The target is a phosphoribosyltransferase domain-containing protein from an unclassified Pseudonocardia, possibly just one domain of it.

Target sequence: MGAIFGTLQRGAGICEACAGPASAALCDTCAGHRRTFGVERLADHVVPLSYAVKGQQSGHHMHGYKGDRGSSADNLRDVKFLARGAAFLHRNCIIATVGRPWAAVTFVCSATRPGTQHPVSLLGDQVVIYDDPSVLKFQIKTGPSIEVDRRDGPLPDRFVIPDRWTDRVHGKHVLVVDDTWVAGRNSQSVSIALKDAGASEVTVVCVARWLDRYYDGHGALIDSLPDLFDPLLCPVTGGACPS

The starting design is a 94-residue minibinder: MSRKEELEAEERRLRAEANEVKDKVWEAKNKVKDPLAGKVLILMYDSLSEGYPLPIEISVKRVVEENPSLEPIVREYLKVMDDFEDYRRKVRNQ

Co-folded model of the target and the binder:
């Protein structure tokens, strides 16, 4: 497992949001999201816990953990343990950066499993396993635009915050858990819905930021990654934890 | 004893061994002054509880380098993790 996932990088040449390769402070995708929606409607922080690489073991893990076969159970265990360990080590780094703890946690859901236990919600359980029991874990609903092609970017109505939760998220810091950040369209869509419902801060945690040599700059980043995953490097700062 | 009964007995033995090592790990966590070592010891405790290692190999190595008195408990931890991996290989061969 330690040799499977890539250690998250921060700093020069790395997008300050998604940790993808960037020639400026933000990659073109994240800069585009901010131009379209404004910074206040988007996640205040995006914290990938690792990199997953297309065509390598980490990419196969992120594809396979949702299946119903024996290898899927092993993949799920590996992905859960990555999420648990990284979240335990760095939950306080996130809290210090935002200035307050999250009061609620939710997950990116899909059209095919509304209102049921999603594989991503199991990862959310690992992210919050050491939290105060008063932290709300809740489900969101898919919205009218759930079937619109994600290549068109985030959509304000791709997800809906059920009315019964609005007073629990209003004025609060909400954590959004996703498994994989490719371009962040779904997790930013959840972030927009939360901000529109009155959340004051939104942090996206994803287990892996997807890397694919097809995209410009990804090959160089992939080739630069350490051989072993180092969970002590902070995914918020790229180095020492802020506290 | 059947193959299934042998594997079940081995799992029970491994879990008992893991519980003994977990107690030592928790004791070490309560004594250590280094905050980083304390966090890694908690993750070792979780790995022992699951019978499956978290991806903390580098972190465990650093903890021993900075806290040499922890080397014996890290060795016990690593043995238990290796024994669980051997057990999983036997189960996969069913």
């Amino acid at each position: 497992m330690g040799a499977i996932f890539g250690t998250l990088q921060r700093g020069a040449g790395i997008c300050e949001a998604c940790a993808g390769p960037a020639s400026a402070a933000l990659c073109d995708t994240c800069a585009g999201h901010r131009r379209t929606f404004g910074v206040e409607r988007l996640a205040d922080h995006v914290v990938p816990l690792s990199y997953a690489v297309k065509g390598q073991q980490s990419g196969h893990h992120m594809h396979g953990y949702k299946g119903d076969r024996g290898s899927s159970a092993d993949n799920l265990r590996d992905v859960k343990f990555l999420a648990r360990g990284a979240a335990f080590l760095h939950r306080n780094c996130i809290i210090a950066t935002v200035g307050r703890p999250w009061a609620a946690v939710t997950f990116v859901c899909s059209a095919t499993r509304p209102g049921t236990q999603h594989p991503v919600s199991l990862l959310g359980d690992q992210v919050v396993i050491y939290d105060d029991p008063s932290v709300l874990k809740f489900q969101i609903k898919t919205g009218p635009s759930i079937e619109v092609d994600r290549r068109d970017g985030p959509l304000p109505d791709r997800f809906v915050i059920p009315d019964r939760w609005t007073d629990r998220v209003h004025g609060k810091h909400v954590l959004v858990v996703d498994d994989t950040w490719v371009a962040g369209r779904n997790s930013q869509s959840v972030s927009i819905a939360l901000k529109d419902a009155g959340a004051s801060e939104v942090t996206v945690v994803c287990v892996a930021r997807w890397l694919d040599r097809y995209y410009d700059g990804h090959g160089a980043l992939i080739d630069s990654l350490p051989d072993l995953f180092d969970p002590l490097l902070c995914p918020v700062t790229g180095g020492a934890c802020p506290s | 004893m059947s193959r299934k009964e042998e594997l079940e007995a081995e799992e029970r033995r491994l879990r008992a061994e893991a519980n003994e090592v977990k107690d030592k790990v928790w004791e070490a966590k309560n004594k250590v002054k280094d905050p980083l070592a304390g966090k890694v010891l908690i993750l070792m405790y979780d790995s022992l509880s699951e019978g499956y290692p978290l991806p903390i190999e580098i972190s465990v190595k650093r903890v021993v380098e900075e806290n040499p008195s922890l080397e014996p408990i890290v060795r016990e931890y690593l043995k238990v993790m290796d024994d669980f991996e051997d057990y999983r290989r036997k189960v996969r061969n069913q």

The target's site combines a helical stretch from Asp74 to Asn92 with loop residues Met1, Gly2, Tyr130 and Leu228 to Leu232. Every structure and every verdict on binding here comes from computation, not experiment.

Each variant is compared with the parent sequence, the best design so far. Mutated residues belong to the binder, and the residues they touch belong to the target.

## Variant 1

Problem: Loop residue Leu54 packs on Phe81. What does isoleucine in its place do?

Solution: The mutation is predicted to be advantageous and joins the parent sequence. Ile54 also packs on Phe81, so contacts do not explain the gain.

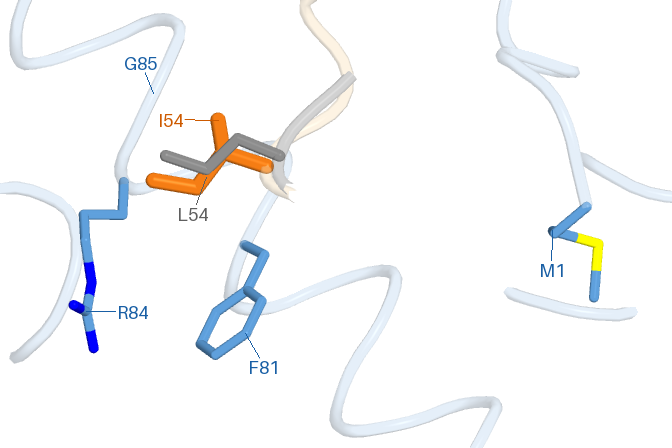
Isoleucine in place of Leu54 near target Met1, Phe81, Arg84 and Gly85, with old side chains gray, new ones orange and target residues blue throughout. Each close-up shows one of several predicted models, with close polar atoms joined by dashes; the text goes by what most predictions agree on, which may be fewer bonds.

## Variant 2

Problem: Loop residue Tyr52 lies against Arg77, Asp78 and Phe81, hydrogen bonding to Asp78. How does arginine fare here?

Solution: It is predicted to be severely damaging, leaving no reliable placement for the binder. Arginine probably packs less well than a ring and may repel target Arg77.

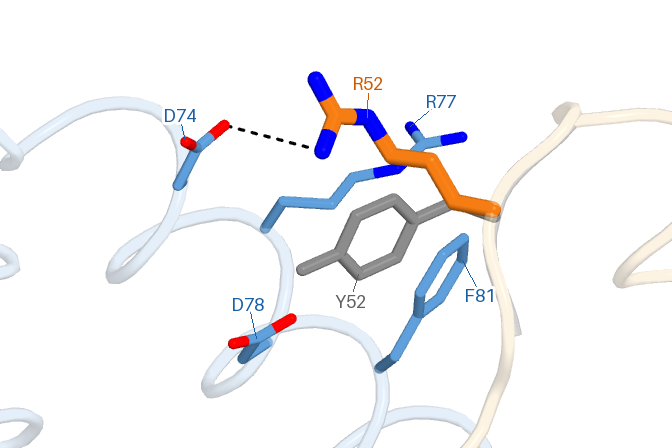
Arginine in place of Tyr52, with target Asp74, Arg77, Asp78 and Phe81.

## Variant 3

Problem: In helix 2, Ile42 touches Phe88, Asp46 hydrogen bonds to Tyr130, and both Asp46 and Glu50 form salt bridges with Arg84. What follows from phenylalanine in place of Ile42, leucine in place of Asp46 and aspartate in place of Glu50?

Solution: The set is predicted to be highly damaging, and the docking becomes uncertain. Removing one acid and shortening the other may leave target Arg84 poorly paired.

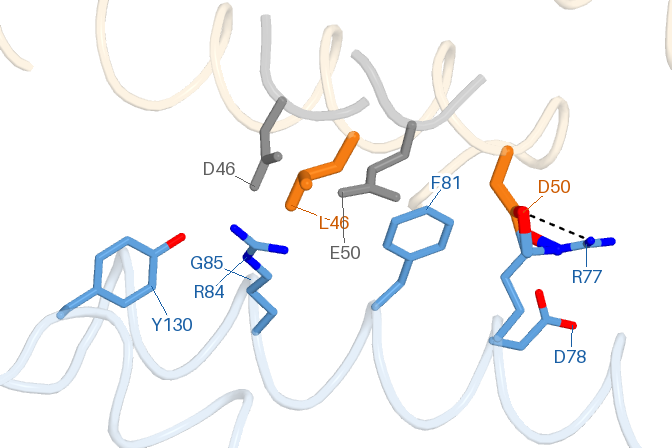
Leucine in place of Asp46 and aspartate in place of Glu50, near target Phe81, Arg84 and Tyr130.

## Variant 4

Problem: Arg92, in helix 4, only grazes Asp74. What happens with histidine in its place?

Solution: Histidine is predicted to be tolerated, without displacing the parent sequence. It makes no lasting contact, but there was apparently little to lose.

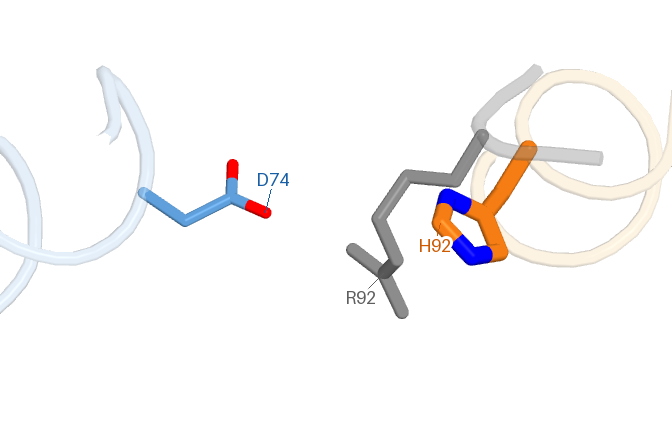
Histidine in place of Arg92, with target Asp74.

## Variant 5

Problem: In helix 3, Ile58 touches Asp230 and Ser59 touches Leu232. How does the binder fare with methionine in place of Ile58, lysine in place of Ser59 and tryptophan in place of Arg92, which skims Asp74?

Solution: Together they are predicted to be very damaging, and no dependable complex emerges. Longer side chains may crowd the target loop, though no mutation can be singled out.

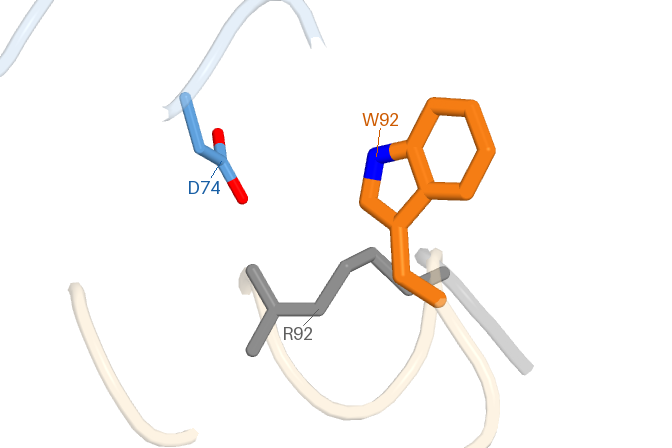
Tryptophan in place of Arg92 near target Asp74, overlaid on the parent's pose.

## Variant 6

Problem: Leu36, in helix 2, touches Leu232; Glu50 meets Phe81 and Arg84; Tyr52 bonds to Asp78. What comes of methionine in place of Leu36, lysine in place of Glu50 and phenylalanine in place of Tyr52?

Solution: This trio is predicted to be severely damaging, with no trustworthy binding mode. Lysine may repel target Arg84, and phenylalanine lacks the hydroxyl for bonding to Asp78.

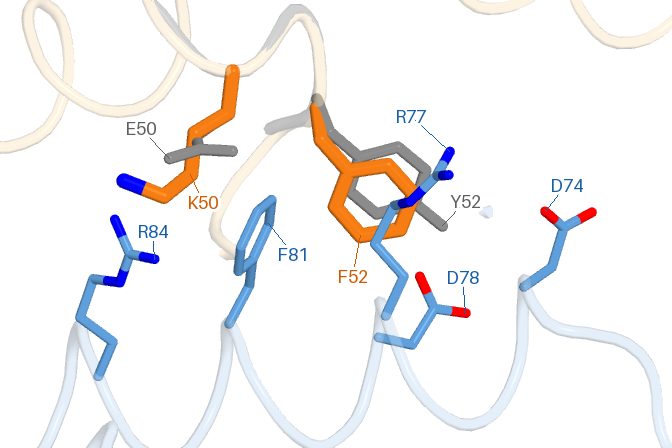
Phenylalanine in place of Tyr52 and lysine in place of Glu50 near target Asp78, Phe81 and Arg84, overlaid on the parent's pose.

## Variant 7

Problem: Glu50 packs on Phe81 and pairs with Arg84. What does tyrosine alone do in its place?

Solution: It is predicted to be highly damaging, and the binder's position is unresolved. Glutamate's charge and reach together probably suit this spot.

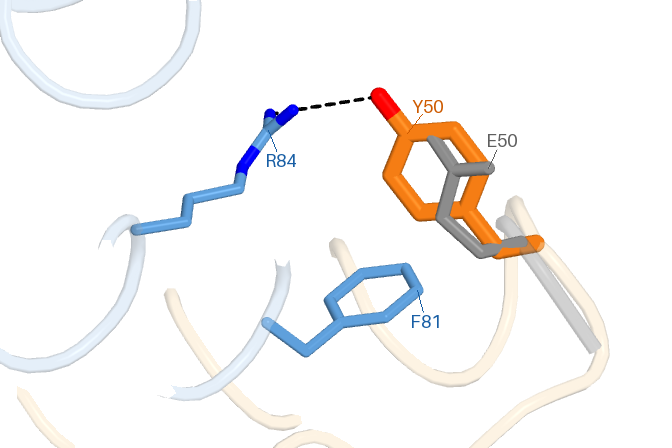
Tyrosine in place of Glu50, with target Phe81 and Arg84.

## Variant 8

Problem: Glu20, in helix 1, has no regular target contact, while Tyr52 covers Arg77, Asp78 and Phe81. What about lysine in place of Glu20 and tryptophan in place of Tyr52?

Solution: The pair is predicted to be advantageous, and both are carried forward. Trp52 keeps tyrosine's contacts, hydrogen bond included, and adds Asp74. Binder Arg88 also no longer sits near the like-charged target Arg77. Lys20 stays off the interface, so the larger ring is the likelier, though unproven, cause.

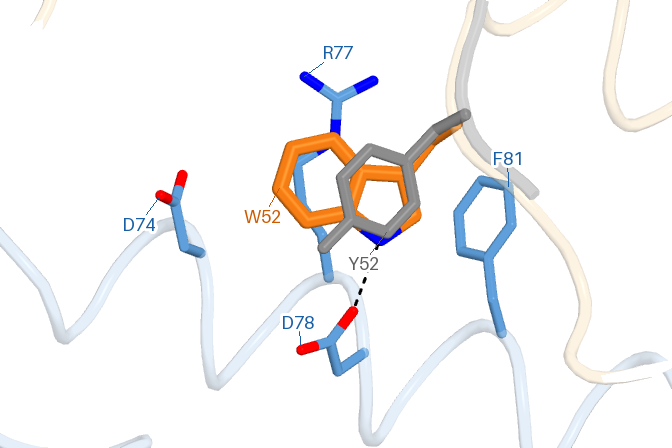
Tryptophan in place of Tyr52, with target Asp74, Arg77, Asp78 and Phe81.

## Variant 9

Problem: Asp23, in helix 1, has no stable target partner. What does proline in its place do?

Solution: Although proline often disrupts helices, it is predicted to be tolerated; the parent sequence stays. Pro23 makes no contact either, and binder Arg62 loses its salt bridge to target Asp230 at no evident cost.

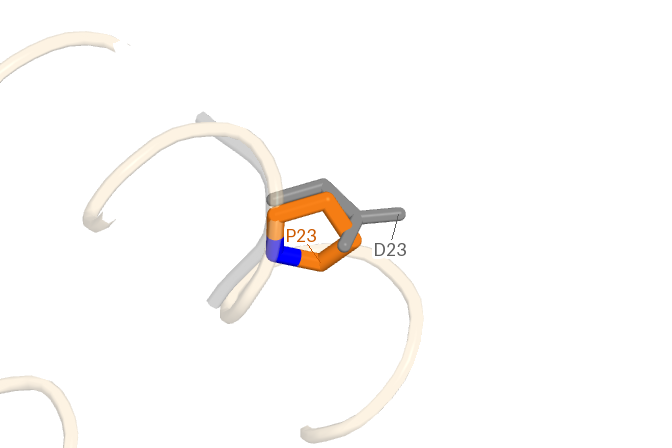
Proline in place of Asp23, with no target residue near enough to draw.

## Variant 10

Problem: Leu36 rests on Leu232. How does the smaller, polar threonine compare?

Solution: Threonine is predicted to be advantageous and is kept. It still packs on Leu232, so the contacts leave the reason open.

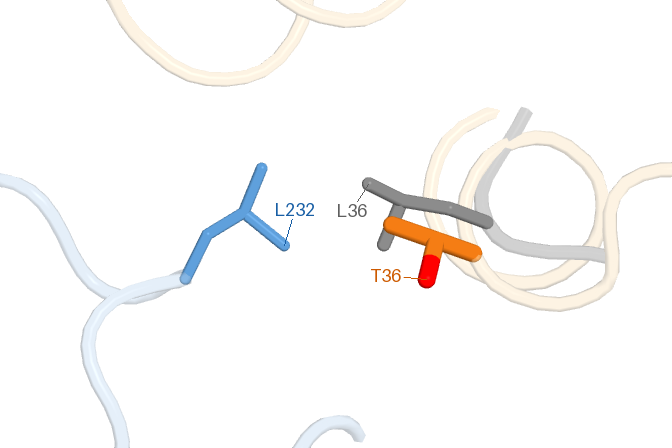
Threonine in place of Leu36, with target Leu232.

## Variant 11

Problem: Leu43, in helix 2, packs on Gly85, Phe88 and Leu89, and Trp52 spans Asp74 to Phe81. What follows from phenylalanine in place of Leu43 and glutamine in place of Trp52?

Solution: The combination is predicted to be very damaging, yielding no credible arrangement. Phenylalanine may overfill the space over target Gly85, while glutamine offers less surface than tryptophan.

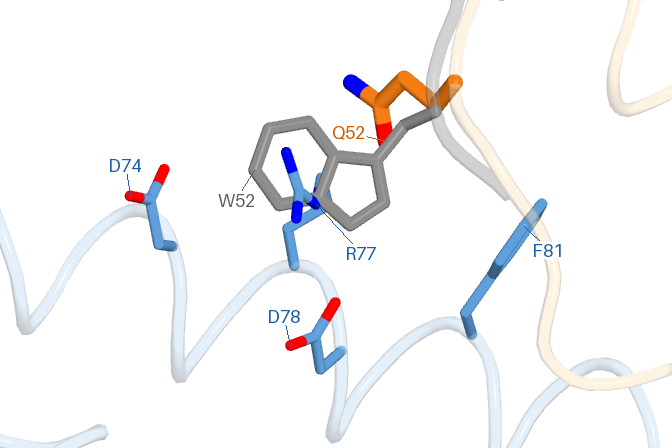
Glutamine in place of Trp52, with target Asp74, Arg77, Asp78 and Phe81.

## Variant 12

Problem: Lys39, in helix 2, packs on Phe88 and Leu89; Ile54 touches Phe81; Glu57, in helix 3, brushes Met1 and Gly2. What about glutamate in place of both Lys39 and Ile54, with tyrosine in place of Glu57?

Solution: These are predicted to be severely damaging, and the complex cannot be modelled with confidence. Acids facing hydrophobic target residues may contribute, as may the tyrosine.

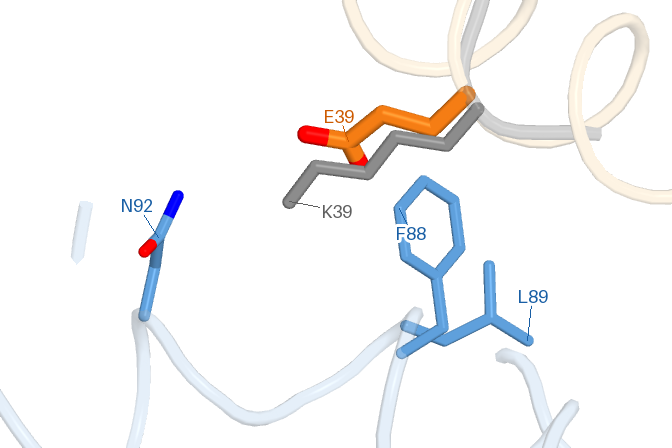
Glutamate in place of Lys39 near target Phe88, Leu89 and Asn92, overlaid on the parent's pose.

## Variant 13

Problem: Asp46 pairs with Arg84 and hydrogen bonds to Tyr130. How does methionine fare in its place?

Solution: It is predicted to be highly damaging. Met46 packs on Phe88 and Tyr130, but both polar bonds vanish and neighboring contacts rearrange. Nonpolar packing apparently cannot replace the carboxylate.

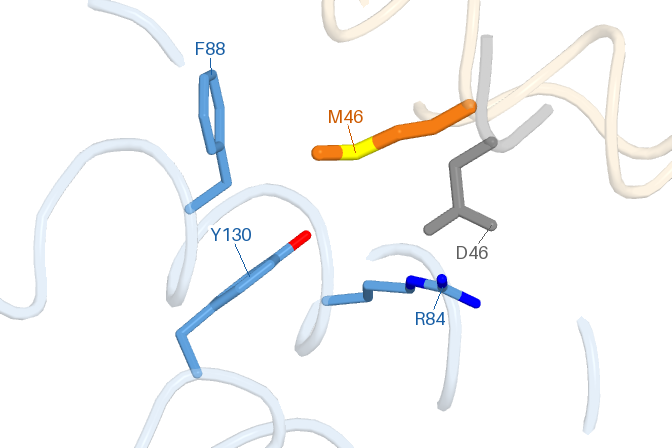
Methionine in place of Asp46, with target Arg84, Phe88 and Tyr130.

## Variant 14

Problem: What if methionine in place of Asp46, the partner of Arg84 and Tyr130, comes with leucine in place of Trp52, which bonds to Asp78?

Solution: This too is predicted to be very damaging. Met46 packs on Phe81 and Arg84, and Leu52 reaches only Arg77. The loss of polar bonds at both positions is a likely cause.

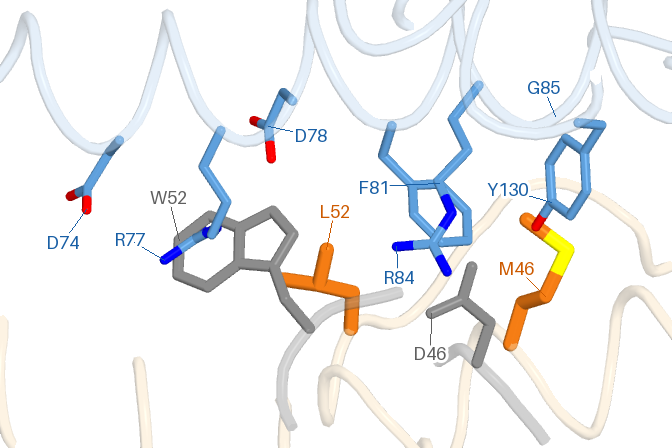
Leucine in place of Trp52 and methionine in place of Asp46, near target Arg77, Phe81, Arg84 and Tyr130.

## Variant 15

Problem: In the current parent sequence, Arg92 forms a salt bridge with Asp74. What does tyrosine in its place do?

Solution: Tyrosine is predicted to be damaging, though less drastically, and holds no target contact. Unlike the earlier histidine, it removes an established salt bridge, which may explain the difference.

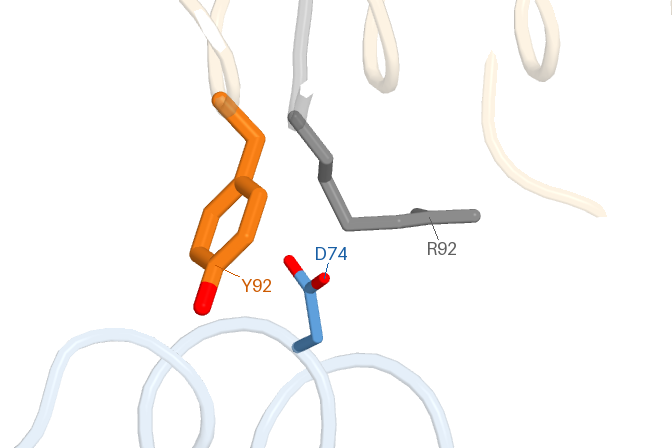
Tyrosine in place of Arg92, with target Asp74.

## Variant 16

Problem: Glu57 lightly touches Met1 and Gly2. What does tyrosine in its place do by itself?

Solution: It is predicted to be severely damaging. Tyr57 packs on Leu228, but the binder shifts, and Trp52 loses its Asp74 contact and its bond to Asp78. The new packing seems to cost more than it brings.

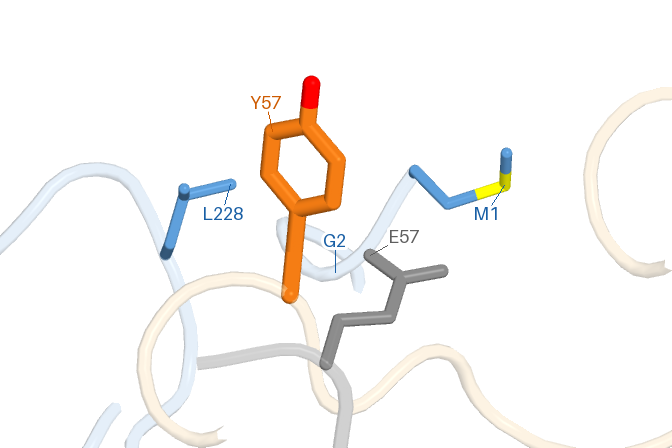
Tyrosine in place of Glu57, with target Met1, Gly2 and Leu228.

## Variant 17

Problem: Trp52 covers Asp74 to Phe81, Ile54 touches Phe81, and Ile58 touches Asp230. What comes of arginine in place of Trp52, leucine in place of Ile54 and alanine in place of Ile58?

Solution: The set is predicted to be highly damaging. Leu54 and Ala58 keep their partners. Arg52 gains a salt bridge with Asp74 but loses Asp78 and Phe81 and sits beside the positive Arg77, again suggesting a poor fit.

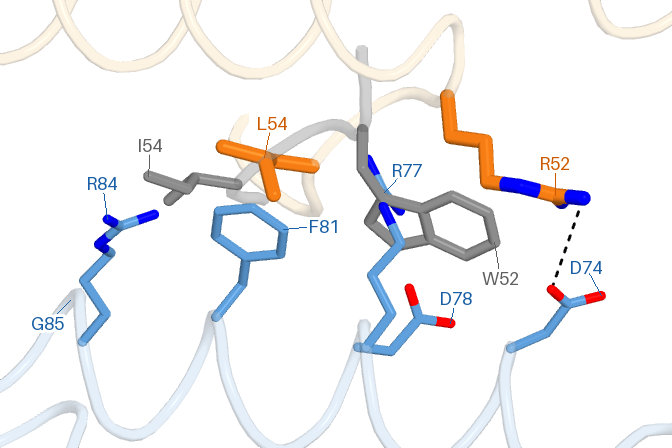
Arginine in place of Trp52 and leucine in place of Ile54, near target Asp74, Arg77, Asp78 and Phe81.

## Variant 18

Problem: Tyr45, in helix 2, has no consistent target contact; in helix 3, Ile58 packs on Asp230 and Arg62 forms a salt bridge with it. What about histidine in place of Tyr45, leucine in place of Ile58 and lysine in place of Arg62?

Solution: The trio is predicted to be advantageous and is retained. His45 stays off the interface, Leu58 still touches Asp230, and Lys62 keeps the salt bridge while also packing on Leu232. That contact may help, but no mutation is isolated.

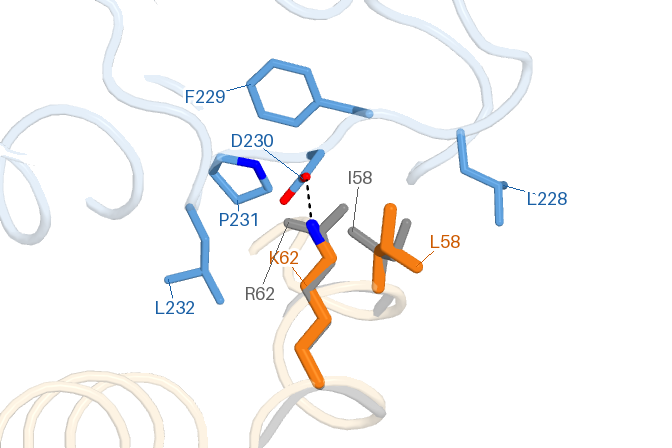
Leucine in place of Ile58 and lysine in place of Arg62, beside target Leu228 to Leu232.

## What the target asks of a binder

Variant 18 is the best design overall, with a confidently modelled interface and far better predicted binding than the start.

Final sequence: MSRKEELEAEERRLRAEANKVKDKVWEAKNKVKDPTAGKVLILMHDSLSEGWPIPIELSVKKVVEENPSLEPIVREYLKVMDDFEDYRRKVRNQ

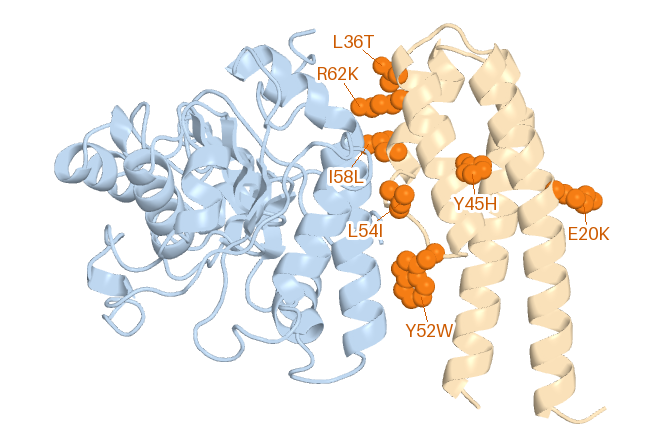
The final complex, with the target pale blue, the binder pale orange and side chains that differ from the start as orange spheres.

The predictions favor a large aromatic hydrogen-bond donor at binder position 52, with tryptophan covering target Asp74, Arg77, Asp78 and Phe81. They favor acids at 46 and 50, with aspartate at 46 bonding to target Arg84 and Tyr130 and glutamate at 50 lying against Phe81.

Nonpolar packing comes from binder Ile54 on target Phe81, Pro55 on Met1, Leu82 and Phe229, and Lys39, Ile42 and Leu43 around Phe88. Binder Thr36, Leu58, Ser59 and Lys62 meet the target loop at Asp230 and Leu232. Positive side chains at binder positions 62 and 92 pair with target Asp230 and Asp74.

The predictions argue against arginine or smaller nonaromatic residues at 52, removing either acid, and tyrosine at 57 or 92. A new contact is seldom worth losing the polar bonds at 46 and 52.